Redesigning a nanobody against a bacterial ACP domain

The target is a bacterial phosphopantetheine binding ACP domain-containing protein: MTQTTYTAANISRIIKNYIIQEFMYDRVATDLTIDTLLIEEGIIDSMGIFRLITFLEEQFGFTIKPEEVVLESFETITAITGLVKTHLT

The starting nanobody, numbered sequentially along its chain: EVQLAESGGGLVEPGGSLRLSCAASGRDIGDGLLGWGRQAPGKQRELVATILPGGLETYVDSVKGRFTISRDNAKNTVYLQMNSLKPEDTAVYYCNAITRISVGRYEESWGQGTQVTVSS

Predicted structure:
Amino acid sequence: MTQTTYTAANISRIIKNYIIQEFMYDRVATDLTIDTLLIEEGIIDSMGIFRLITFLEEQFGFTIKPEEVVLESFETITAITGLVKTHLT
Amino acid sequence: EVQLAESGGGLVEPGGSLRLSCAASGRDIGDGLLGWGRQAPGKQRELVATILPGGLETYVDSVKGRFTISRDNAKNTVYLQMNSLKPEDTAVYYCNAITRISVGRYEESWGQGTQVTVSS
Repeated sequence: MTQTTYTAANISRIIKNYIIQEFMYDRVATDLTIDTLLIEEGIIDSMGIFRLITFLEEQFGFTIKPEEVVLESFETITAITGLVKTHLT
Repeated sequence: EVQLAESGGGLVEPGGSLRLSCAASGRDIGDGLLGWGRQAPGKQRELVATILPGGLETYVDSVKGRFTISRDNAKNTVYLQMNSLKPEDTAVYYCNAITRISVGRYEESWGQGTQVTVSS
């Protein structure tokens, strides 16, 4: 049975694991936190944001709108988690 | 399927300007992540400018302040304004688009390229 309600902690963990796997595979990820500035620190670029969107849509079963694809929605895992939660409630 | 056609390349003297255009056909690119890459002889292709669907522009340091990416969704077109051109900017410039096919599925497309040569 698929859980239809995610907690913020579950969402954040899923996103963090994906980021480590896809964008930090050649780095030590010891300092990645939910408030790490992903774009400023070079962990994810604009192409990475778009690939992340694909992952989120598949993982959580929603469609992100073009107007939601802005810097403030994707700058931290906390921000991304918030975006996901708005689509799940 | 998205098809991309670049134009506007050519030979220009150092300090000159060029405006590249990239016309898309097949599908609307309004929800796409658009960009320009370049490949100099003997080097790997590098992405130099991108623009997100929400309008955020990014640039590599070597072109920041000199190049400007823009999009015109009504014309299904993306542009690269290149100012203060240097010999180091000599490359084939490629248009790039990542667009949505369906939920969770994306298509990445590159054009055939347009040559930019900066030389006296």

All structures and outcomes here are computed predictions, untested by experiment.

What should Leu33Ile, Pro53Gly and Arg105Tyr do to the starting binder's affinity? Leu33 in CDR1 lies against the target's Ser46, Met47 and Phe50, Pro53 in CDR2 against its Phe50, Pro66 and Val69, and Arg105 in CDR3 grazes its Thr54.

Result: They are predicted to weaken it. No reliable binding pose emerges, perhaps partly because glycine lacks proline's rigid, nonpolar ring.

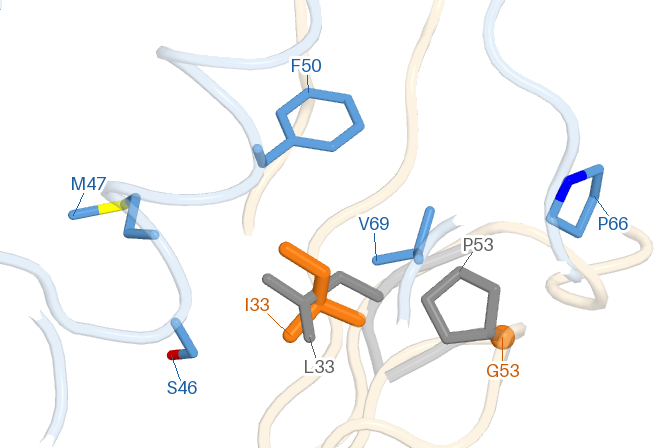
Leu33Ile and Pro53Gly near target Ser46, Met47, Phe50, Pro66 and Val69, with old side chains gray, new ones orange and target residues blue. Each close-up shows one of several predicted models, with close polar atoms joined by dashes; the text goes by what most predictions agree on, which may be fewer bonds.

Do Gly32Met, Leu33Phe and Tyr106Thr give the target a stronger partner? Gly32 skims the target's Phe50, which Leu33 also contacts. Tyr106 in CDR3 rests on target Phe50 and Thr54 and hydrogen bonds to Glu57.

Result: No, a weaker one is predicted, with an uncertain pose. Threonine may be too short to do tyrosine's jobs, though the substitutions cannot be judged separately.

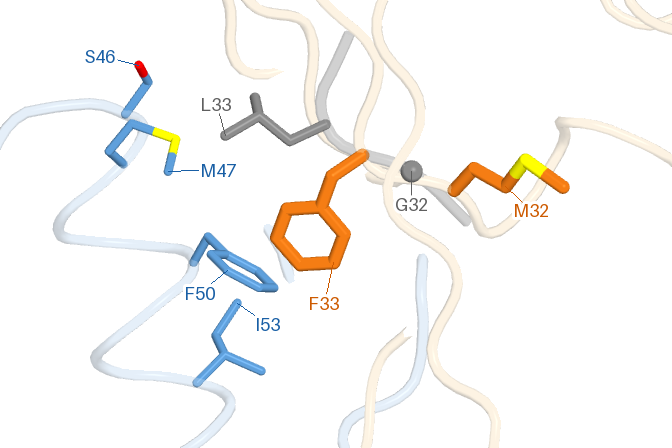
Leu33Phe and Gly32Met near target Ser46, Met47, Phe50 and Ile53.

How do Thr58Asn and Val103Arg affect binding? Thr58 in CDR2 brushes the target's Ser46, and Val103 in CDR3 leans on its Glu57.

Result: Predicted binding strength decreases. Arginine near a glutamate looks attractive, but no dependable pose shows them pairing. Position 103 may prefer nonpolar packing.

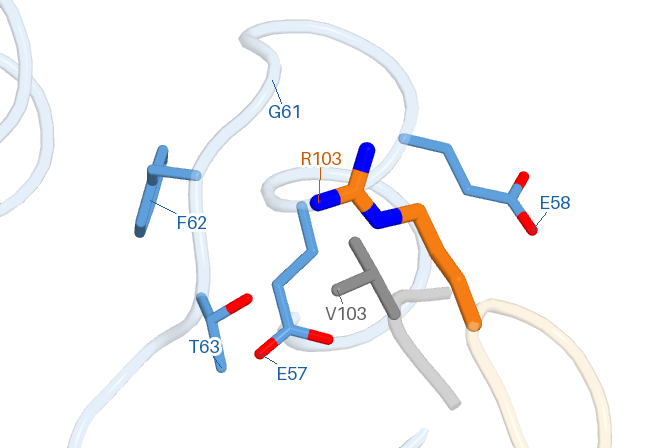
Val103Arg near target Glu57, Glu58 and Gly61.

Is binding better or worse with Leu52Ile and Gly54Ser? In CDR2, Leu52 nestles against the target's Ser46, Ile49 and Val69, while Gly54 hydrogen bonds to Val69, backbone to backbone.

Result: Worse, by prediction, and the placement is unclear. Earlier branching at 52 or a side chain at 54 could disturb this close approach.

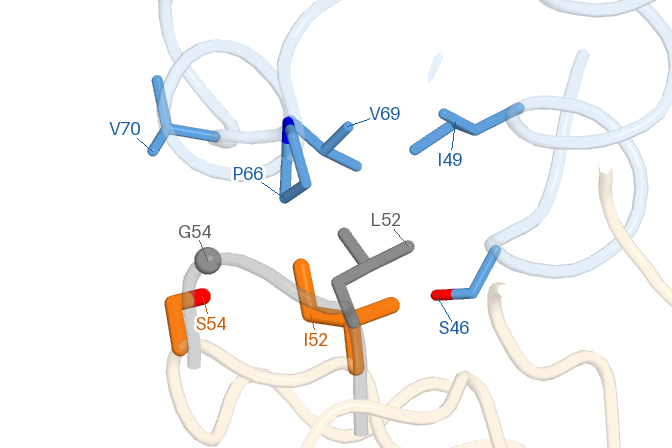
Leu52Ile and Gly54Ser near target Ser46, Ile49 and Val69.

What would you expect from Leu33Thr, Thr99Trp and Gly104Asp? Leu33 covers the target's Ser46, Met47 and Phe50. In CDR3, Thr99 grazes target Phe50, and Gly104's backbone hydrogen bonds to target Glu57.

Result: Binding is expected to weaken, and no convincing complex forms. Threonine offers less nonpolar surface than leucine, and aspartate may repel Glu57.

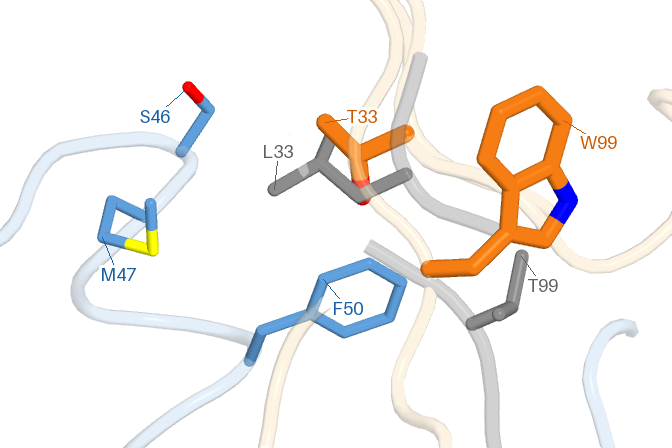
Leu33Thr and Thr99Trp near target Ser46, Met47 and Phe50.

Do Leu52Gln, Pro53Phe and Arg100Leu make a stronger binder? Leu52 and Pro53 both meet the target's Val69. Arg100 in CDR3 forms a salt bridge with target Glu57 and a hydrogen bond to the backbone of Ile64.

Result: No, a weaker one in the prediction, without a trustworthy pose. Leucine can make neither of arginine's polar bonds, which plausibly contributes.

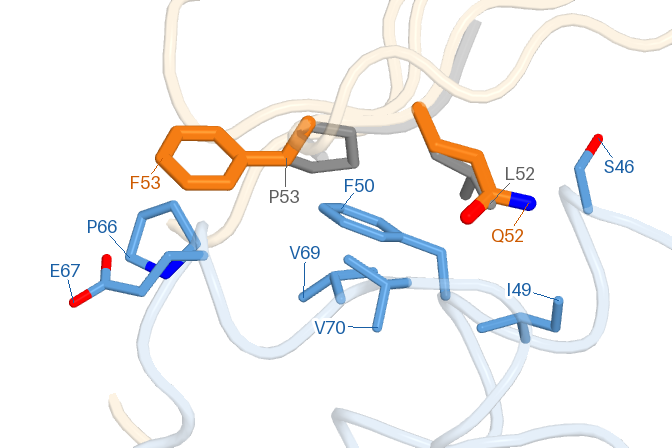
Leu52Gln and Pro53Phe, overlaid on the earlier pose, near target Ile49, Phe50, Pro66 and Val69.

What is the impact of Leu52Met, Thr99Asp and Arg105Leu? Leu52 sits against the target's Ser46, Ile49 and Val69, while Thr99 and Arg105 only skim its Phe50 and Thr54, respectively.

Result: Computed binding strength falls, so the starting sequence remains the best design so far. With the pose unresolved, contacts cannot explain why.

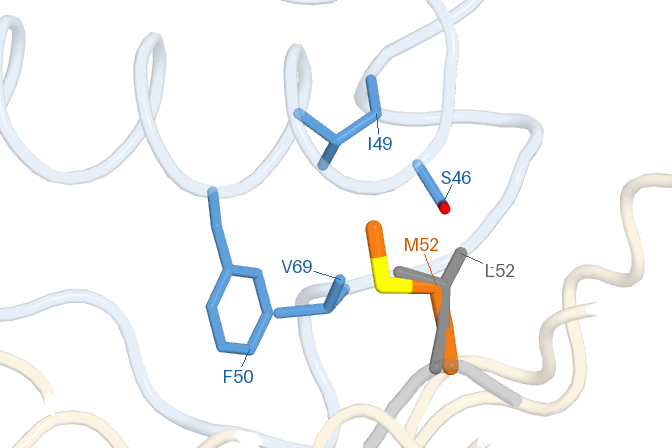
Leu52Met near target Ser46, Ile49 and Val69.

Do Leu33Phe, Ile98Leu and Arg105Lys leave binding better or worse? Leu33 and CDR3's Ile98 both contact the target's Met47 and Phe50, with Leu33 also on Ser46. Arg105 lightly meets target Thr54.

Result: Better, as predicted, and all three are carried forward. Phe33 now lies against target Phe50, Ile53 and Val69, Leu98 keeps its predecessor's contacts, and Lys105 has no lasting partner. The binder's Thr58 also gains packing and a hydrogen bond with target Ser46. An aromatic ring may suit this hydrophobic patch, although Leu33Phe also appeared in a mutant that lost ground, and it cannot take sole credit.

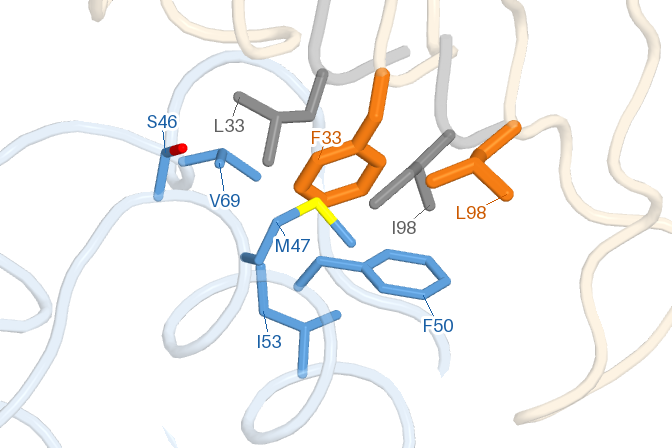
Leu33Phe and Ile98Leu near target Met47, Phe50, Ile53 and Val69.

What might Gly104Tyr and Tyr106Val do to affinity? Both original residues hydrogen bond to the target's Glu57, and Tyr106 also rests on its Phe50.

Result: They are predicted to weaken it greatly, leaving no credible pose. Valine lacks the ring and hydroxyl, and tyrosine at 104 may crowd the loop.

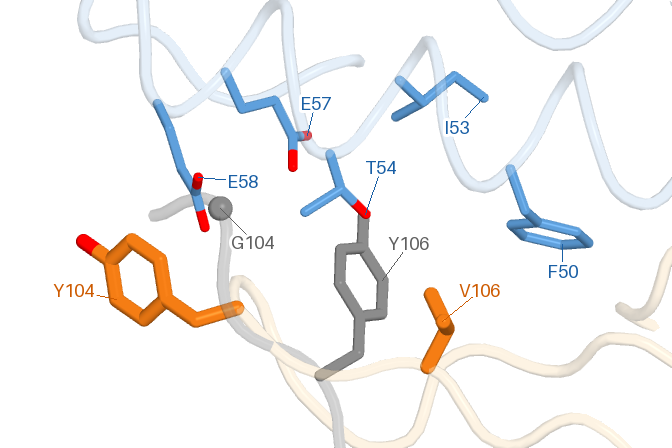
Tyr106Val and Gly104Tyr near target Phe50, Thr54 and Glu57.

Do Asp31Asn, Leu52Gln and Arg100Tyr yield a stronger partner than the best design so far? Asp31 in CDR1 grazes the target's Pro66, and Leu52 contacts its Ile49 and Val69. Arg100 pairs with target Glu57, lies along Thr63 and bonds to Ile64's backbone.

Result: No, a far weaker one is predicted, and its placement is doubtful. Losing the salt bridge and putting a polar amide against hydrophobic residues are both plausible costs.

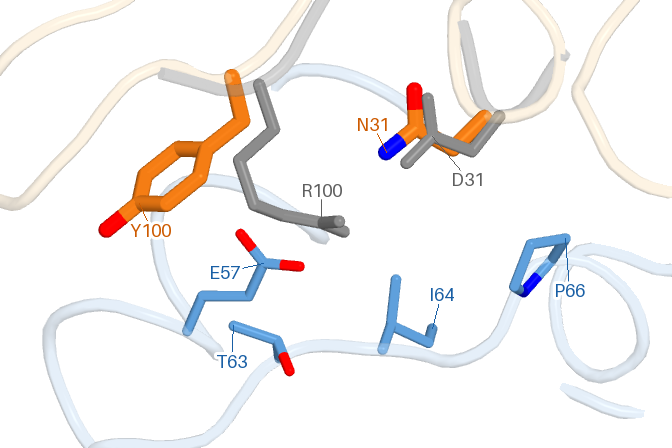
Arg100Tyr and Asp31Asn, overlaid on the earlier pose, near target Glu57, Thr63, Ile64 and Pro66.

How does binding respond to Phe33Tyr and Leu98Val? Phe33 touches the target's Phe50, Ile53 and Val69, and Leu98 its Met47 and Phe50.

Result: Predicted strength drops sharply, with no reliable pose. Tyrosine may bury a hydroxyl in nonpolar surroundings, and valine may not reach far enough.

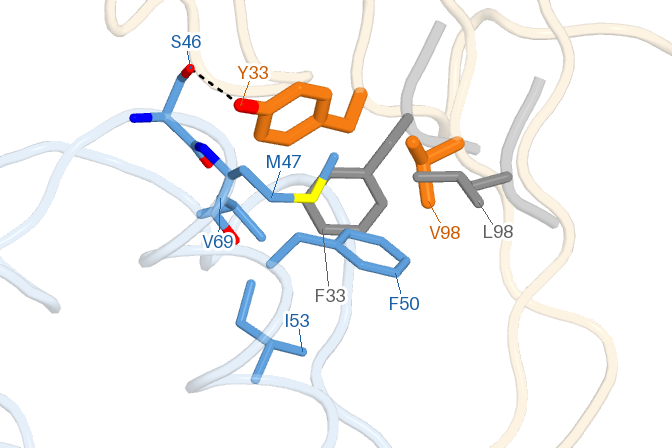
Phe33Tyr and Leu98Val near target Met47, Phe50, Ile53 and Val69.

Is binding better or worse with Gly54Asp, Gly55Ala and Gly104Asp? Gly54 makes backbone hydrogen bonds with the target's Pro66 and Val69, Gly55 brushes Val69, and Gly104's backbone bonds to target Glu57.

Result: Much worse in the prediction, with the pose unsettled. Glycines may let these loops bring their backbones close to the target.

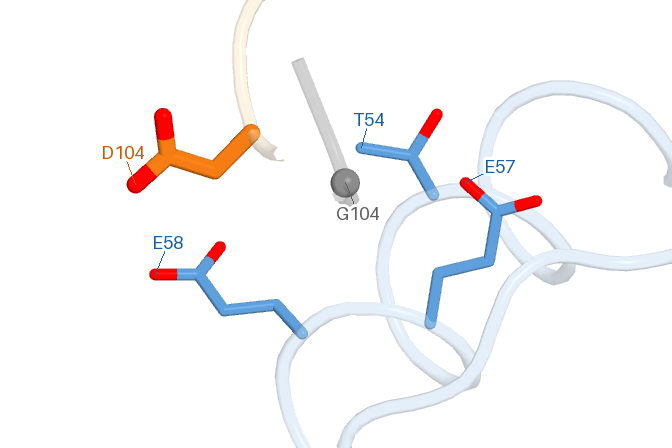
Gly104Asp, overlaid on the earlier pose, near target Thr54, Glu57 and Glu58.

What would you expect of Leu56Ile and Val103Ile? Leu56 in CDR2 now only skims the target's Ile49, while Val103 rests against its Glu57 and Gly61.

Result: They are predicted to strengthen binding, and both are kept. Ile56 settles against target Val70 and Leu71, and Ile103 retains valine's contacts, though Phe33 loses touch with target Val69. Better nonpolar fit at either position could explain the gain.

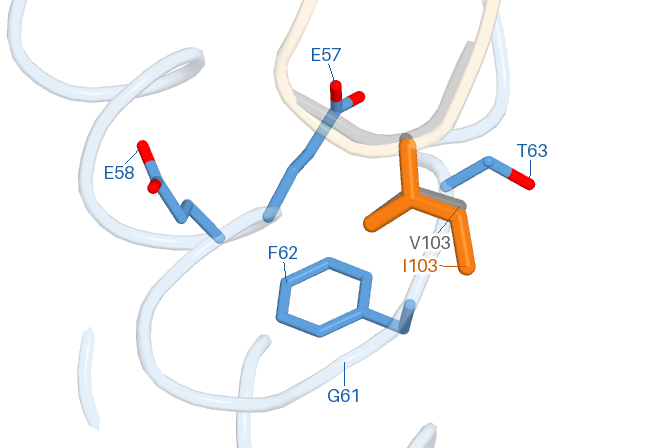
Val103Ile near target Glu57, Gly61 and Thr63.

Do Thr50Leu and Leu52Val make a stronger partner? Thr50 in CDR2 hydrogen bonds to the target's Ser46, and Leu52 contacts its Ile49 and Val69.

Result: No, a weaker one is expected. Leu50 meets target Ser46 and Met47 but cannot form threonine's hydrogen bond, and Val52 touches Ser46 and Val69 but misses Ile49. Binder Thr58 trades packing on Ser46 for a bond to its backbone, Gly54 loses its bond to target Pro66, and Ile103 leaves target Gly61. The losses apparently outweigh the additions.

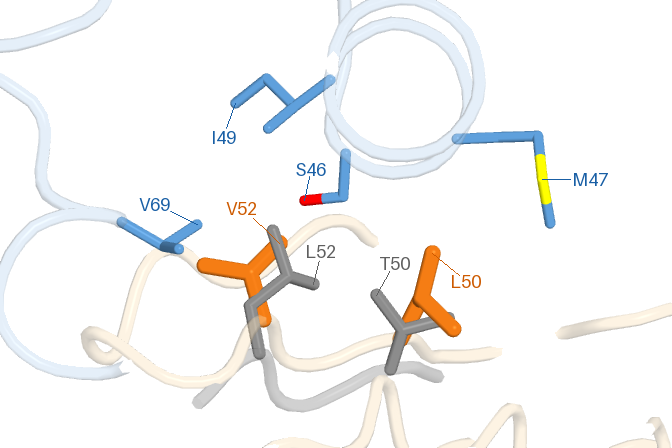
Leu52Val and Thr50Leu near target Ser46, Met47, Ile49 and Val69.

What is the effect of Ile56Pro and Leu98Ala? Ile56 lies against the target's Val70 and Leu71, and Leu98 against its Phe50.

Result: Computed binding strength falls steeply. Pro56 keeps Val70 but loses Leu71, Ala98 still touches Phe50, and binder Tyr106 no longer packs against target Glu57. The smaller side chains probably cover too little hydrophobic surface.

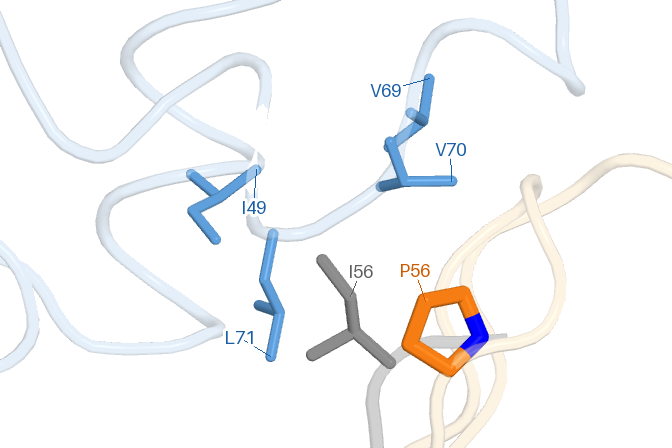
Ile56Pro near target Val70 and Leu71.

Do Thr58Gly and Ser102Gly leave binding better or worse? Thr58 touches and hydrogen bonds to the target's Ser46, while Ser102 in CDR3 has no consistent target contact.

Result: Better, by prediction, and both are kept. Gly58 only grazes Ser46 and Gly102 brushes target Glu57, while the binder's framework residue Leu47 gains contact with target Met47. The glycines may allow a closer fit, but the contacts do not clearly explain the gain.

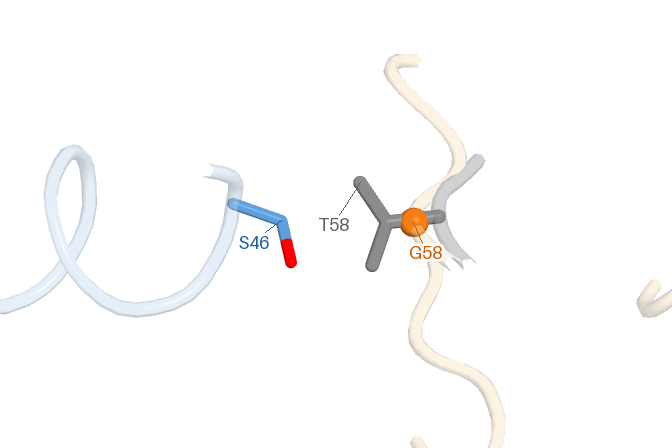
Thr58Gly near target Ser46.

What should Gly55Asp and Gly104Met do to affinity? Gly55 skims the target's Val69, and Gly104's backbone hydrogen bonds to its Glu57.

Result: They are predicted to weaken it severely, and no dependable pose remains. Acidic, aromatic and aliphatic replacements at 104 have all fared badly, suggesting a need for glycine, though none was tried alone.

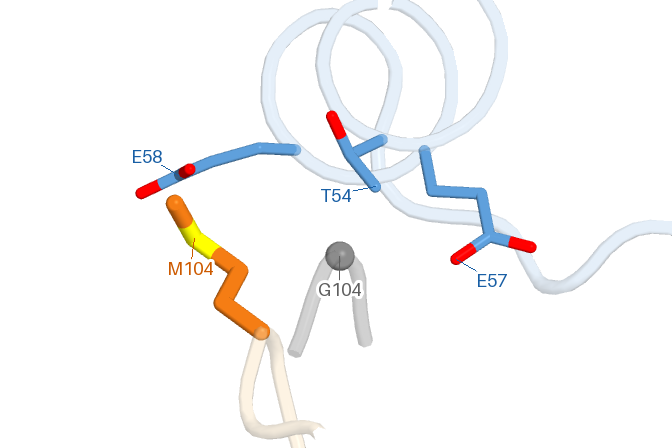
Gly104Met, overlaid on the earlier pose, near target Thr54, Glu57 and Glu58.

The best design overall carries Leu33Phe, Leu56Ile, Thr58Gly, Ile98Leu, Ser102Gly, Val103Ile and Arg105Lys. It has a confidently modelled interface and is predicted to bind far better than the starting nanobody: EVQLAESGGGLVEPGGSLRLSCAASGRDIGDGFLGWGRQAPGKQRELVATILPGGIEGYVDSVKGRFTISRDNAKNTVYLQMNSLKPEDTAVYYCNALTRIGIGKYEESWGQGTQVTVSS

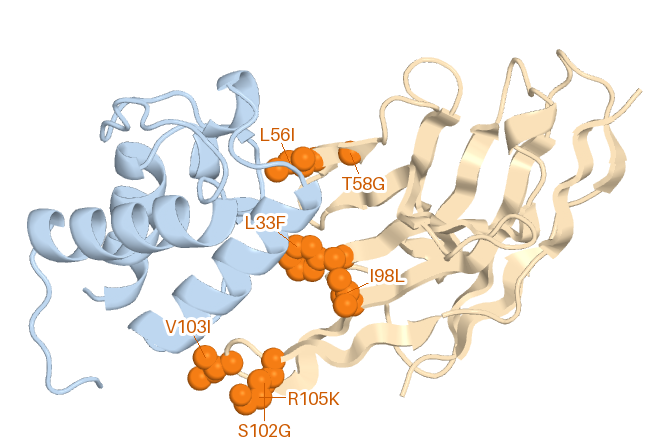
The final complex, with the target pale blue, the binder pale orange and side chains that differ from the start as orange spheres.

For this target, the predictions favor nonpolar cover over its helical Phe50, Ile53 and Met47, supplied by the binder's Phe33, Leu98, Tyr106 and Leu47. They favor the same across the target's Ile49, Pro66, Val69, Val70 and Leu71, through the binder's Leu52, Pro53 and Ile56.

The main polar anchor is the target's Glu57, met by the binder's positively charged Arg100, Tyr106 and the backbone of Gly104, with nonpolar Ile103 alongside. The binder's Thr50 offers a hydroxyl to target Ser46, and Gly54 bonds to the backbone of target Val69. Glycines at binder positions 58 and 102 are favored as a pair.

Since every mutant combines substitutions, individual preferences remain inferences. Still, the predictions argue against giving the binder side chains at 54, 55 or 104, polar groups at 33 or 52, smaller residues at 56 or 98, or replacements for Arg100 and Tyr106 that give up their bonds to the target's Glu57.